Side-chain preferences of an antibody Fv designed against a TusA family sulfurtransferase

A glutamate in a loop near the amino terminus was the most distinctive residue of the site, meeting both antibody chains in the starting model. It belonged to a sulfurtransferase TusA family protein from Acetobacteraceae, the target of the Fv variants compared here. All structures and binding effects were computed, not measured.

Target sequence: MQRINIAEMPPHDRAIDITGETCPMTFVRTRLALDSLPEGAILLVRLTGTDPRANVPRAAADQGHDLLDMFDLDDGSAVLVIRKGTA

Starting Fv: VH: QVQLVQSGAEVKKPGASVKVSCKASGYKIGVFAINWMRQAPGQGLEWMGWIQQLINEIKYADKFQGRVTFTLDTSISTAYMELSRLRSDDTAVYYCARFFTFGGEPRNYWGQGTLVTVSS VL: DVVMTQSPLSLPVTLGQPASISCRSSQYLLDDDGDTYLHWYLQKPGQSPQLLIYKVSNRASGVPDRFSGSGSGTDFTLKISRVEAEDVGVYYCMQGSDDTLTFGQGTKLEIK

This is the structural model for those sequences.
């Protein structure tokens, strides 16, 4: 994967949008995306809602991935930045 | 609220260097690139490059390669741009900016600008 | 570096008439994610640049629908269907594709 648009975005190897999902698909889609990536790769996840904002980062951290940041957007969603860790 | 606050105006002589600071608040500096631009009086916007700490990379625009240095101090949420061997045509307003274009309308934030005047 | 070339550089226009600004890139603008990061800004006299159009054709919030953007690859166009006095200023295209960010030279729109 080639890094895209470093001037206008956090560097990343993949981005997914789970704002249209509910549990468990929020977790499933995020895990599938991380499983597809090599160690050190960066995933952006756009998410929304109180439960996904708490649970998706926690689940990723529990699986050994690095949570680099999470920041809010104007529309009530957030972007989570994850670095794939060693499994 | 995201905010970028730059250091104040400077007057320099030809041959000197200038270091402009850009302090970020309302977000975690280092995850986004900090872009540097300038605008000479009556001229267009000119991109100088970016610094991206997350991947330990810096990109300088070709025109400024060899004269400009970007640094970042995450402990005080501050980016720096240093331009050396100043000439009169380096007189400009210098800007830092954070751009974010993902998921929808871009969320871009510009510093207020720092006037650097180079005169003998 | 990607070079962005605008034409015209000076655009005198009569109130109520259409205007068109061209922007050409030295490189094909299509990022690996399938998006084209080509944006249009307006810098009104004495002000900072403000976003008009993002990713070729999407109007930013608060931008009137008389502004439209189009294009692909290396050729992009900003159109104003009916110019108003408040549209005076310098228009810039900006690309953020690849790992650089570059501006066109600017097009100064004036009411004649």
């Amino acid at each position: 994967m080639q890094r895209i648009n470093i001037a206008e975005m956090p560097p990343h190897d993949r981005a997914i949008d789970i704002t249209g999902e509910t549990c468990p698909m929020t977790f499933v889609r995020t895990r599938l995306a991380l499983d597809s990536l090599p160690e050190g790769a960066i995933l952006l996840v756009r998410l929304t809602g109180t439960d996904p904002r708490a649970n998706v980062p926690r689940a990723a951290a529990d699986q050994g991935h690095d949570l680099l940041d999470m920041f809010d957007l104007d529309d009530g969603s957030a972007v989570l930045v994850i670095r794939k860790g060693t499994a | 609220q995201v905010q970028l606050v730059q250091s104040g105006a400077e007057v320099k002589k030809p041959g000197a260097s200038v270091k402009v600071s850009c302090k970020a608040s309302g977000y975690k500096i280092g995850v986004f690139a900090i872009n540097w631009m300038r605008q000479a009086p009556g001229q267009g916007l000119e991109w100088m490059g970016w610094i991206q700490q997350l991947i330990n990379e810096i990109k300088y625009a070709d025109k400024f390669q060899g004269r400009v240095t970007f640094t970042l101090d995450t402990s005080i949420s501050t980016a720096y741009m240093e331009l050396s061997r100043l000439r009169s045509d380096d007189t400009a307003v210098y800007y830092c900016a954070r751009f974010f274009t993902f998921g929808g309308e871009p969320r871009n934030y510009w510093g207020q600008g720092t006037l650097v005047t180079v005169s003998s | 570096d990607v070079v962005m070339t605008q034409s015209p550089l000076s655009l005198p226009v009569t109130l109520g008439q259409p205007a068109s600004i061209s922007c050409r890139s030295s490189q094909y603008l299509l990022d690996d994610d399938g998006d084209t990061y080509l944006h249009w800004y307006l810098q009104k006299p004495g002000q900072s640049p403000q976003l008009l159009i993002y990713k070729v054709s999407n109007r930013a919030s608060g931008v009137p629908d008389r502004f439209s953007g189009s294009g692909s690859g290396t050729d992009f166009t900003l159109k104003i269907s009916r110019v108003e006095a408040e549209d005076v200023g310098v228009y810039y295209c900006m690309q953020g594709s690849d790992d650089t960010l570059t501006f066109g030279q600017g097009t100064k729109l004036e009411i004649k």

Numbering ran sequentially along each chain, with antibody residues labelled heavy or light and unlabelled residues belonging to the target. The site combined the loop around Glu8 with strands bearing Arg46, Leu68, Phe71 and Val79. Each design was built from, and compared with, the best so far, termed the incumbent.

(1) The first design combined heavy N35I, light Y37E and light D99N. Heavy Asn35 had hydrogen-bonded to the Ala7 backbone, light Tyr37 had rested against Asn5, and light Asp99 had grazed Ile6. The combination was predicted to impair binding and was dropped. No reliable model of the complex emerged. Isoleucine cannot form the asparagine's hydrogen bond, but the blame could not be apportioned.

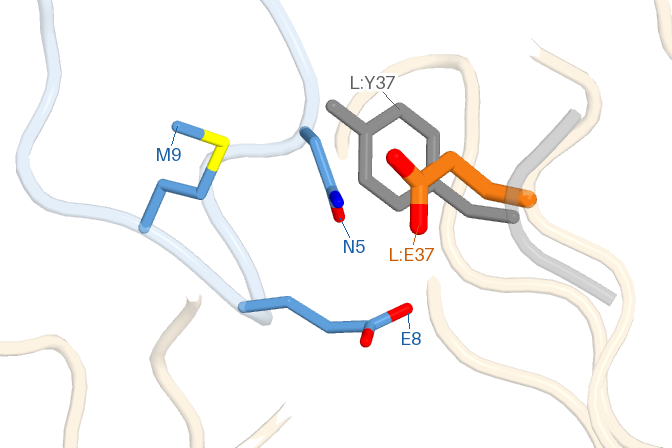
Light Y37E, laid onto the earlier design's pose, with the old side chain gray, the new one orange and target Asn5, Glu8 and Met9 blue. Throughout, dashed lines are the polar contacts of just the one model drawn; the text follows the consensus of the predictions, so the two can differ.

(2) Heavy N35W, L54M and F100K altered the same partner of Ala7, a leucine touching Pro11, Ile42, Leu68 and Arg83, and a phenylalanine lying against Pro10, Phe71, Leu73 and Val79. Predicted binding was severely impaired, and the Fv could not be placed with confidence. A charged lysine probably suited that nonpolar patch poorly, although the bulky tryptophan may also have contributed.

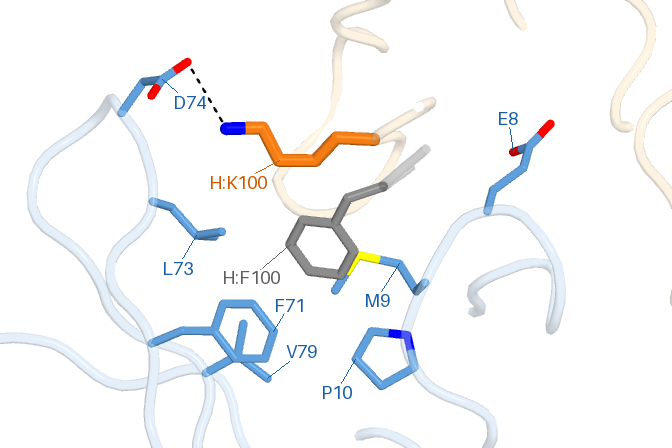
Heavy F100K with target Pro10, Phe71, Leu73 and Val79.

(3) Heavy N35Y changed only the asparagine bonded to the Ala7 backbone. This single mutation was predicted to impair binding. With no dependable structure to inspect, the likeliest inference was that the position favored a compact hydrogen-bond donor, whose geometry a tyrosine could not reproduce.

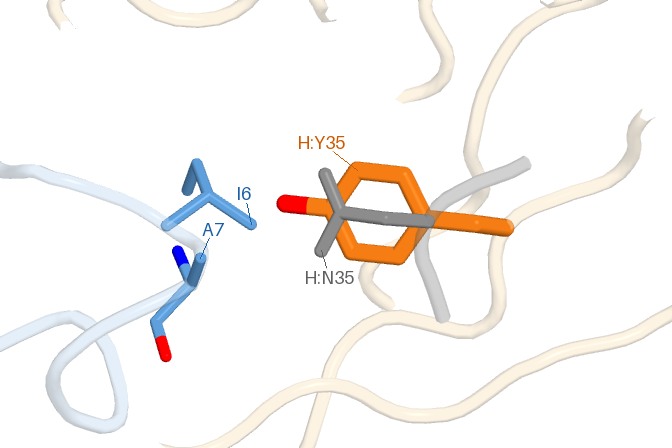
Heavy N35Y beside target Ile6 and Ala7.

(4) Heavy F102K and R107S were joined by light G96S. Heavy Phe102 had contacted Met9, Ala15, Arg46 and Val79, heavy Arg107 had touched Leu73 and formed a salt bridge with Asp74, and the light Gly96 backbone had bonded to Glu8. A large impairment of binding was predicted, and the arrangement of the complex was uncertain. Placing lysine among nonpolar groups and near positively charged Arg46 was one plausible cause among several.

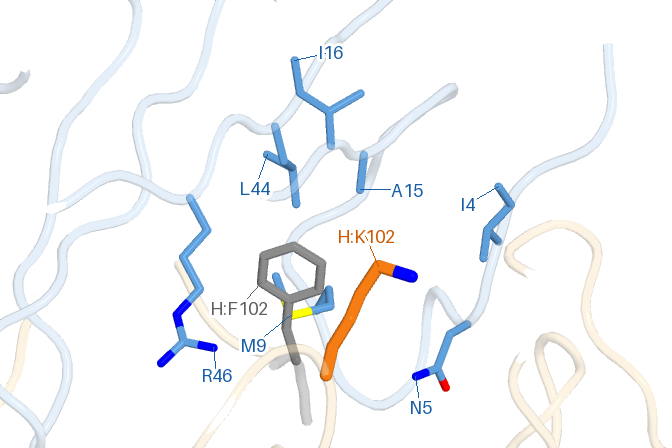
Heavy F102K with target Met9, Ala15, Leu44 and Arg46.

(5) Heavy T101G removed a side chain that had both leaned on Glu8 and hydrogen-bonded to it. Binding was predicted to be essentially unchanged, so threonine stayed. Glycine preserved the bond between the two backbones, suggesting that the main chain mattered more here than the side chain.

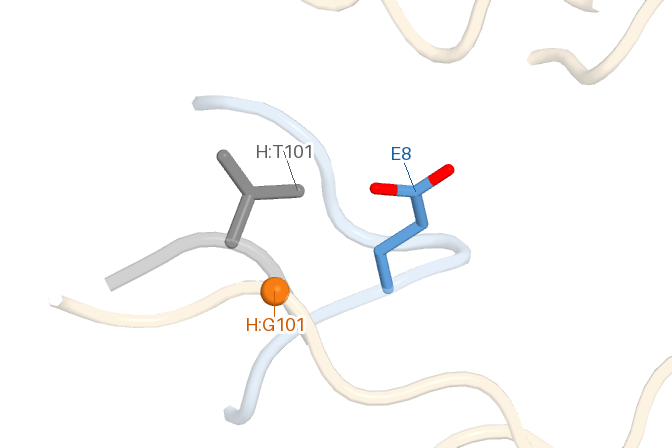
Heavy T101G next to target Glu8.

(6) Heavy F99W and light H39N changed residues packed against Glu8, the histidine also supplying a hydrogen bond. Together they were predicted to impair binding greatly, and they yielded no trustworthy complex. The larger tryptophan may have crowded the glutamate, or the shorter asparagine may have failed to reach it.

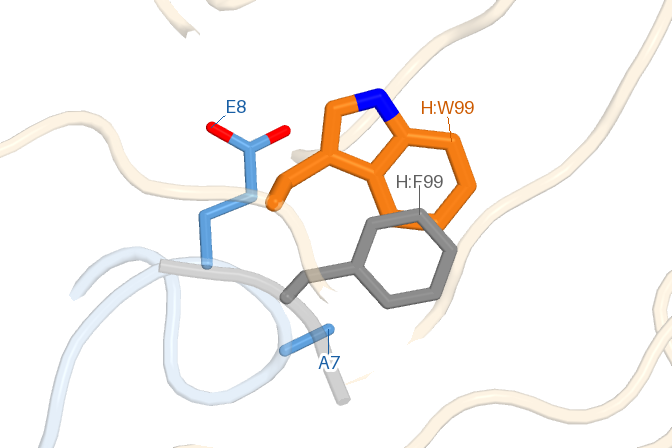
Heavy F99W beside target Ala7 and Glu8.

(7) Heavy F100L replaced the aromatic ring lying against Pro10, Phe71, Leu73 and Val79. It was predicted to improve binding greatly, and this design became the incumbent. Leucine retained only the Phe71 contact, while heavy Arg107 gained a hydrogen bond to the Asp72 backbone. The contacts alone did not explain so large a gain; perhaps a smaller, still hydrophobic residue let the loop settle with less strain.

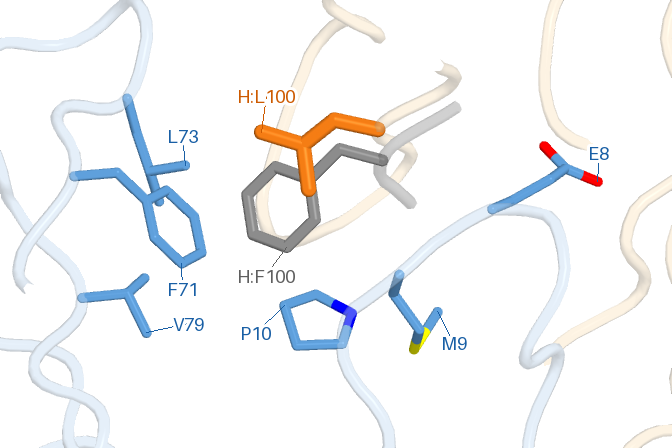
Heavy F100L with target Pro10, Phe71, Leu73 and Val79.

(8) Heavy G30M, at a position without persistent target contact, accompanied heavy L100F, which returned phenylalanine to the position beside Phe71. The pair was predicted to impair binding and was set aside. Methionine found no lasting partner, and the ring again touched Pro10, Phe71 and Leu73. This agreed with a preference for leucine despite its narrower contact, although a cost from the methionine could not be excluded.

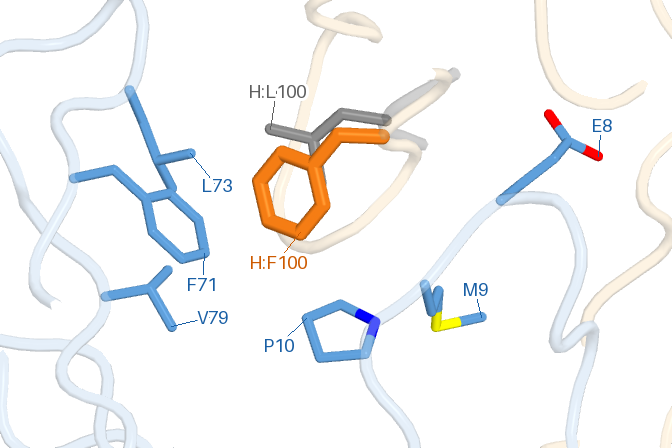
Heavy L100F with target Pro10, Phe71 and Leu73.

(9) Light G96S added a side chain to a glycine whose backbone, in the incumbent, bonded to Asn5. Modelled binding was sharply impaired, with no well-defined placement of the Fv. The position probably lacked room for serine or required a backbone conformation favored by glycine. The same mutation could therefore have contributed to the outcome of design 4.

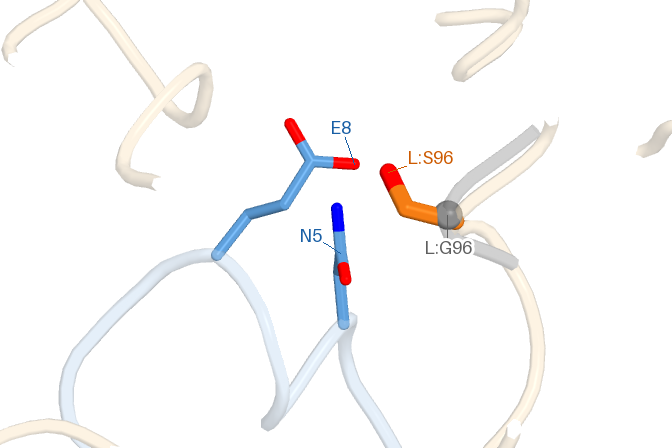
Light G96S, laid onto the earlier design's pose, near target Asn5 and Glu8.

(10) Light D32W replaced an aspartate resting against Gln2. Predicted binding hardly shifted, and the incumbent stood. Tryptophan hydrogen-bonded to Gln2 and lay against both it and Ile4, but heavy Ile55 lost contact with Met1 and light Leu101 with Glu8. The gains and losses may have cancelled.

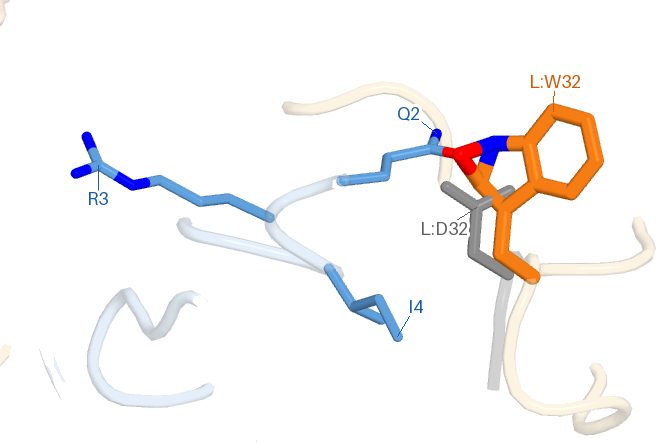
Light D32W alongside target Gln2, Arg3 and Ile4.

(11) Heavy R107S was paired with light D98R. Heavy Arg107 had bonded to the Asp72 backbone and touched Leu73 and Asp74, while light Asp98 had lain against Arg3. The pair was predicted to improve binding, and both mutations entered the incumbent. The serine only brushed Asp74, whereas light Arg98 kept the Arg3 contact and made backbone-to-backbone hydrogen bonds with Asn5 and Ile6. That main-chain pairing may have helped, but neither mutation was tested alone.

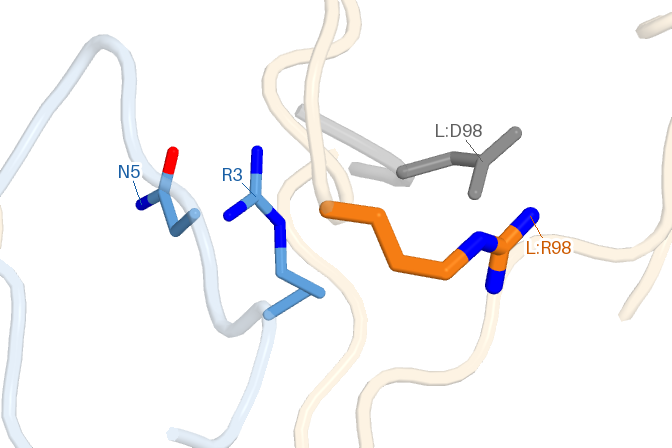
Light D98R near target Arg3 and Asn5.

(12) Heavy K28N and F32M were combined with the reversion light R98D. Heavy Lys28 had bonded to the Leu68 backbone and touched Asp69, heavy Phe32 had met Pro10 and Phe71, and light Arg98 had made the contacts just described. Binding was predicted to improve, and all three mutations were carried forward. Heavy Asn28 bonded through its backbone to Asp69, heavy Met32 reached Met9 as well as Pro10 and Phe71, and light Asp98 merely skimmed Asn5 and Ile6. Heavy Tyr27 and heavy Val31 also closed onto Phe71, so repacking of this heavy-chain loop may have outweighed the lost light-chain bonds.

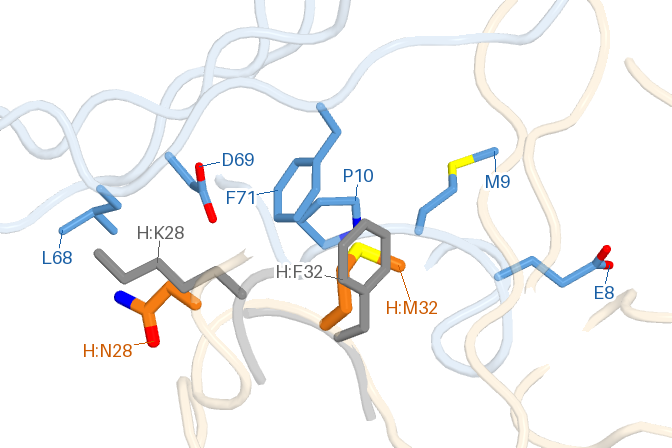
Heavy F32M and K28N with target Met9, Pro10, Leu68, Asp69 and Phe71.

(13) Heavy G104F put a large ring on a glycine that had only lightly touched Arg46, Leu73 and Asp75. The mutation was predicted to impair binding severely. Phenylalanine formed no stable contact, and the backbone hydrogen bonds from heavy Gly103 to Arg46 and from heavy Glu105 to Asp74 disappeared. The glycine had probably allowed a turn that positioned its neighbors.

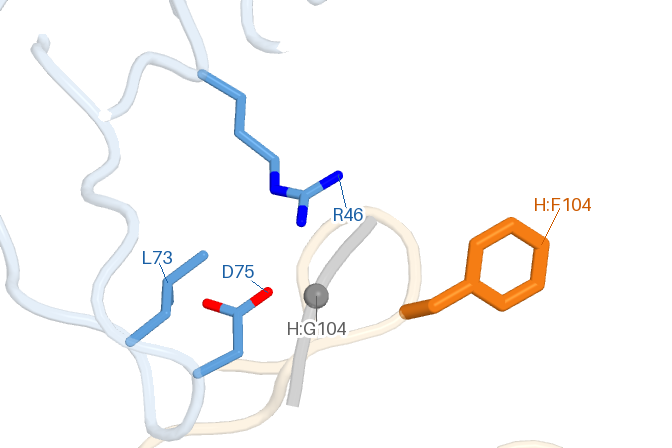
Heavy G104F with target Arg46, Leu73 and Asp75.

(14) Heavy N28R and G103P changed residues whose backbones had bonded to Asp69 and Arg46, respectively. The prediction was for greatly impaired binding. Arginine bonded to the Leu68 backbone, as lysine had earlier, while proline lost the Arg46 bond and only grazed Arg46 and Leu73. Proline, which is rigid and lacks an amide hydrogen, was the likelier cause, though its effect was not isolated.

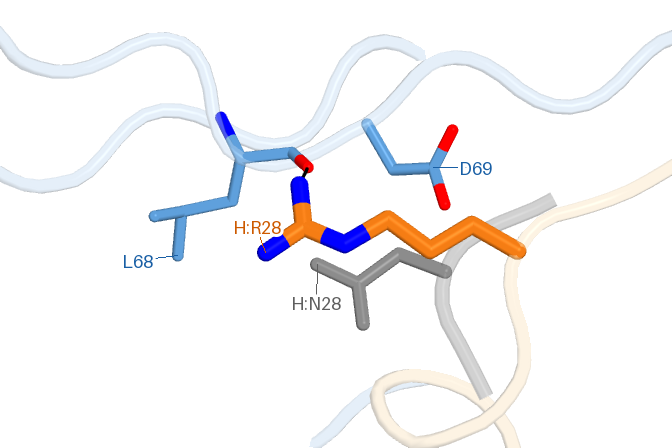
Heavy N28R beside target Leu68 and Asp69.

(15) Heavy N35D, F102Q and G104N altered the hydrogen-bond partner of Ala7, the ring nestled among Met9, Ala15, Leu44, Arg46 and Val79, and the glycine near Arg46, Leu73 and Asp75. They were predicted to impair binding heavily, leaving no credible bound structure. Any could have contributed, since the design gave up a side-chain donor, a hydrophobic anchor and backbone freedom at once.

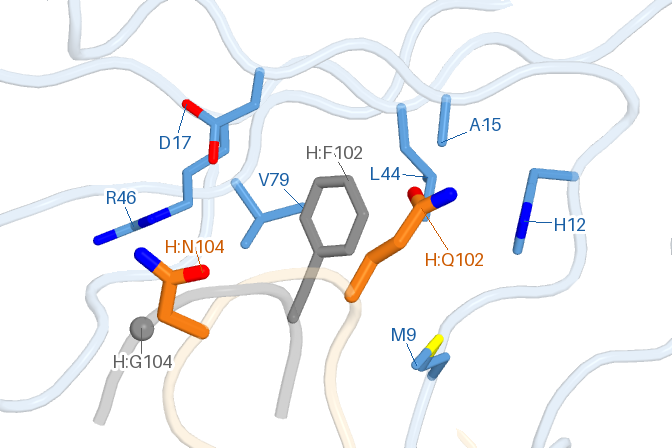
Heavy F102Q and G104N, laid onto the earlier design's pose, with target Met9, Ala15, Leu44, Arg46 and Val79.

(16) Heavy L54M exchanged the leucine touching Pro11 and Leu68 for another nonpolar residue. It was predicted to leave binding about the same and was not retained. Methionine touched only Pro11, implying that this position's contact with Leu68 was dispensable and that the damage in design 2 probably came from the other mutations.

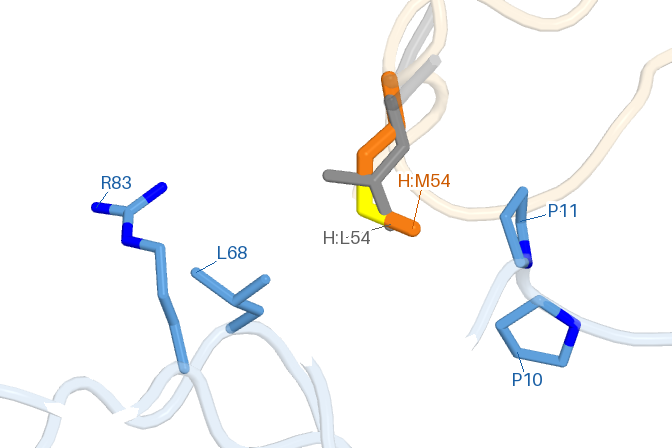
Heavy L54M with target Pro10, Pro11, Leu68 and Arg83.

Design 12 was the best overall, with predicted binding greatly improved over the start and a confidently modelled interface. It carried heavy K28N, F32M, F100L and R107S, the light chain having returned to its starting sequence.

Final Fv: VH: QVQLVQSGAEVKKPGASVKVSCKASGYNIGVMAINWMRQAPGQGLEWMGWIQQLINEIKYADKFQGRVTFTLDTSISTAYMELSRLRSDDTAVYYCARFLTFGGEPSNYWGQGTLVTVSS VL: DVVMTQSPLSLPVTLGQPASISCRSSQYLLDDDGDTYLHWYLQKPGQSPQLLIYKVSNRASGVPDRFSGSGSGTDFTLKISRVEAEDVGVYYCMQGSDDTLTFGQGTKLEIK

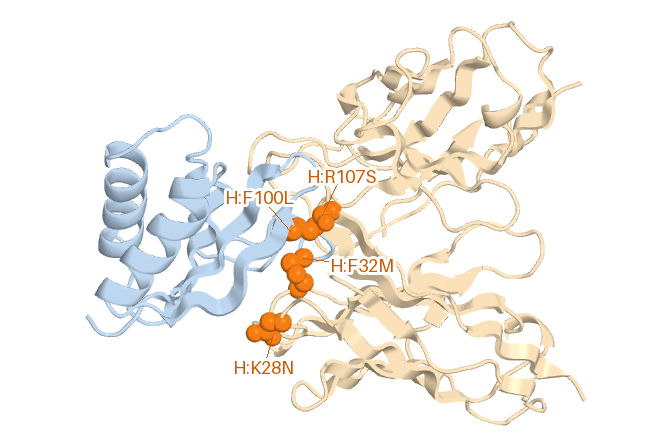
The whole final complex, with the target pale blue, the Fv pale orange and side chains differing from the start shown as orange spheres.

Taken together, the predictions favored a binder that held the target's amino-terminal loop through closely fitted polar contacts: heavy Asn35 to the Ala7 backbone, the light Gly96 backbone to Asn5, and the heavy Thr101 backbone to Glu8. Heavy Phe99 and light His39 flanked that glutamate and appeared worth keeping, although they were only changed together. On the adjoining nonpolar surface, leucine was favored over phenylalanine at heavy 100, against Phe71 and Leu73. Combined mutations gave more tentative support to a hydrophobic ring at heavy 102, flexible methionine at heavy 32, and small polar residues at heavy 28 and heavy 107.

The predictions argued against replacing light Gly96 or heavy Gly104, against bulk at heavy 35 and, less directly, against proline at heavy 103 or charged and polar residues at heavy 100 and heavy 102. Heavy 54, heavy 101 and light 32 tolerated the substitutions tried without benefit. Overall, they favored side chains that fitted the surface and preserved loop shape over those that merely touched more of the target.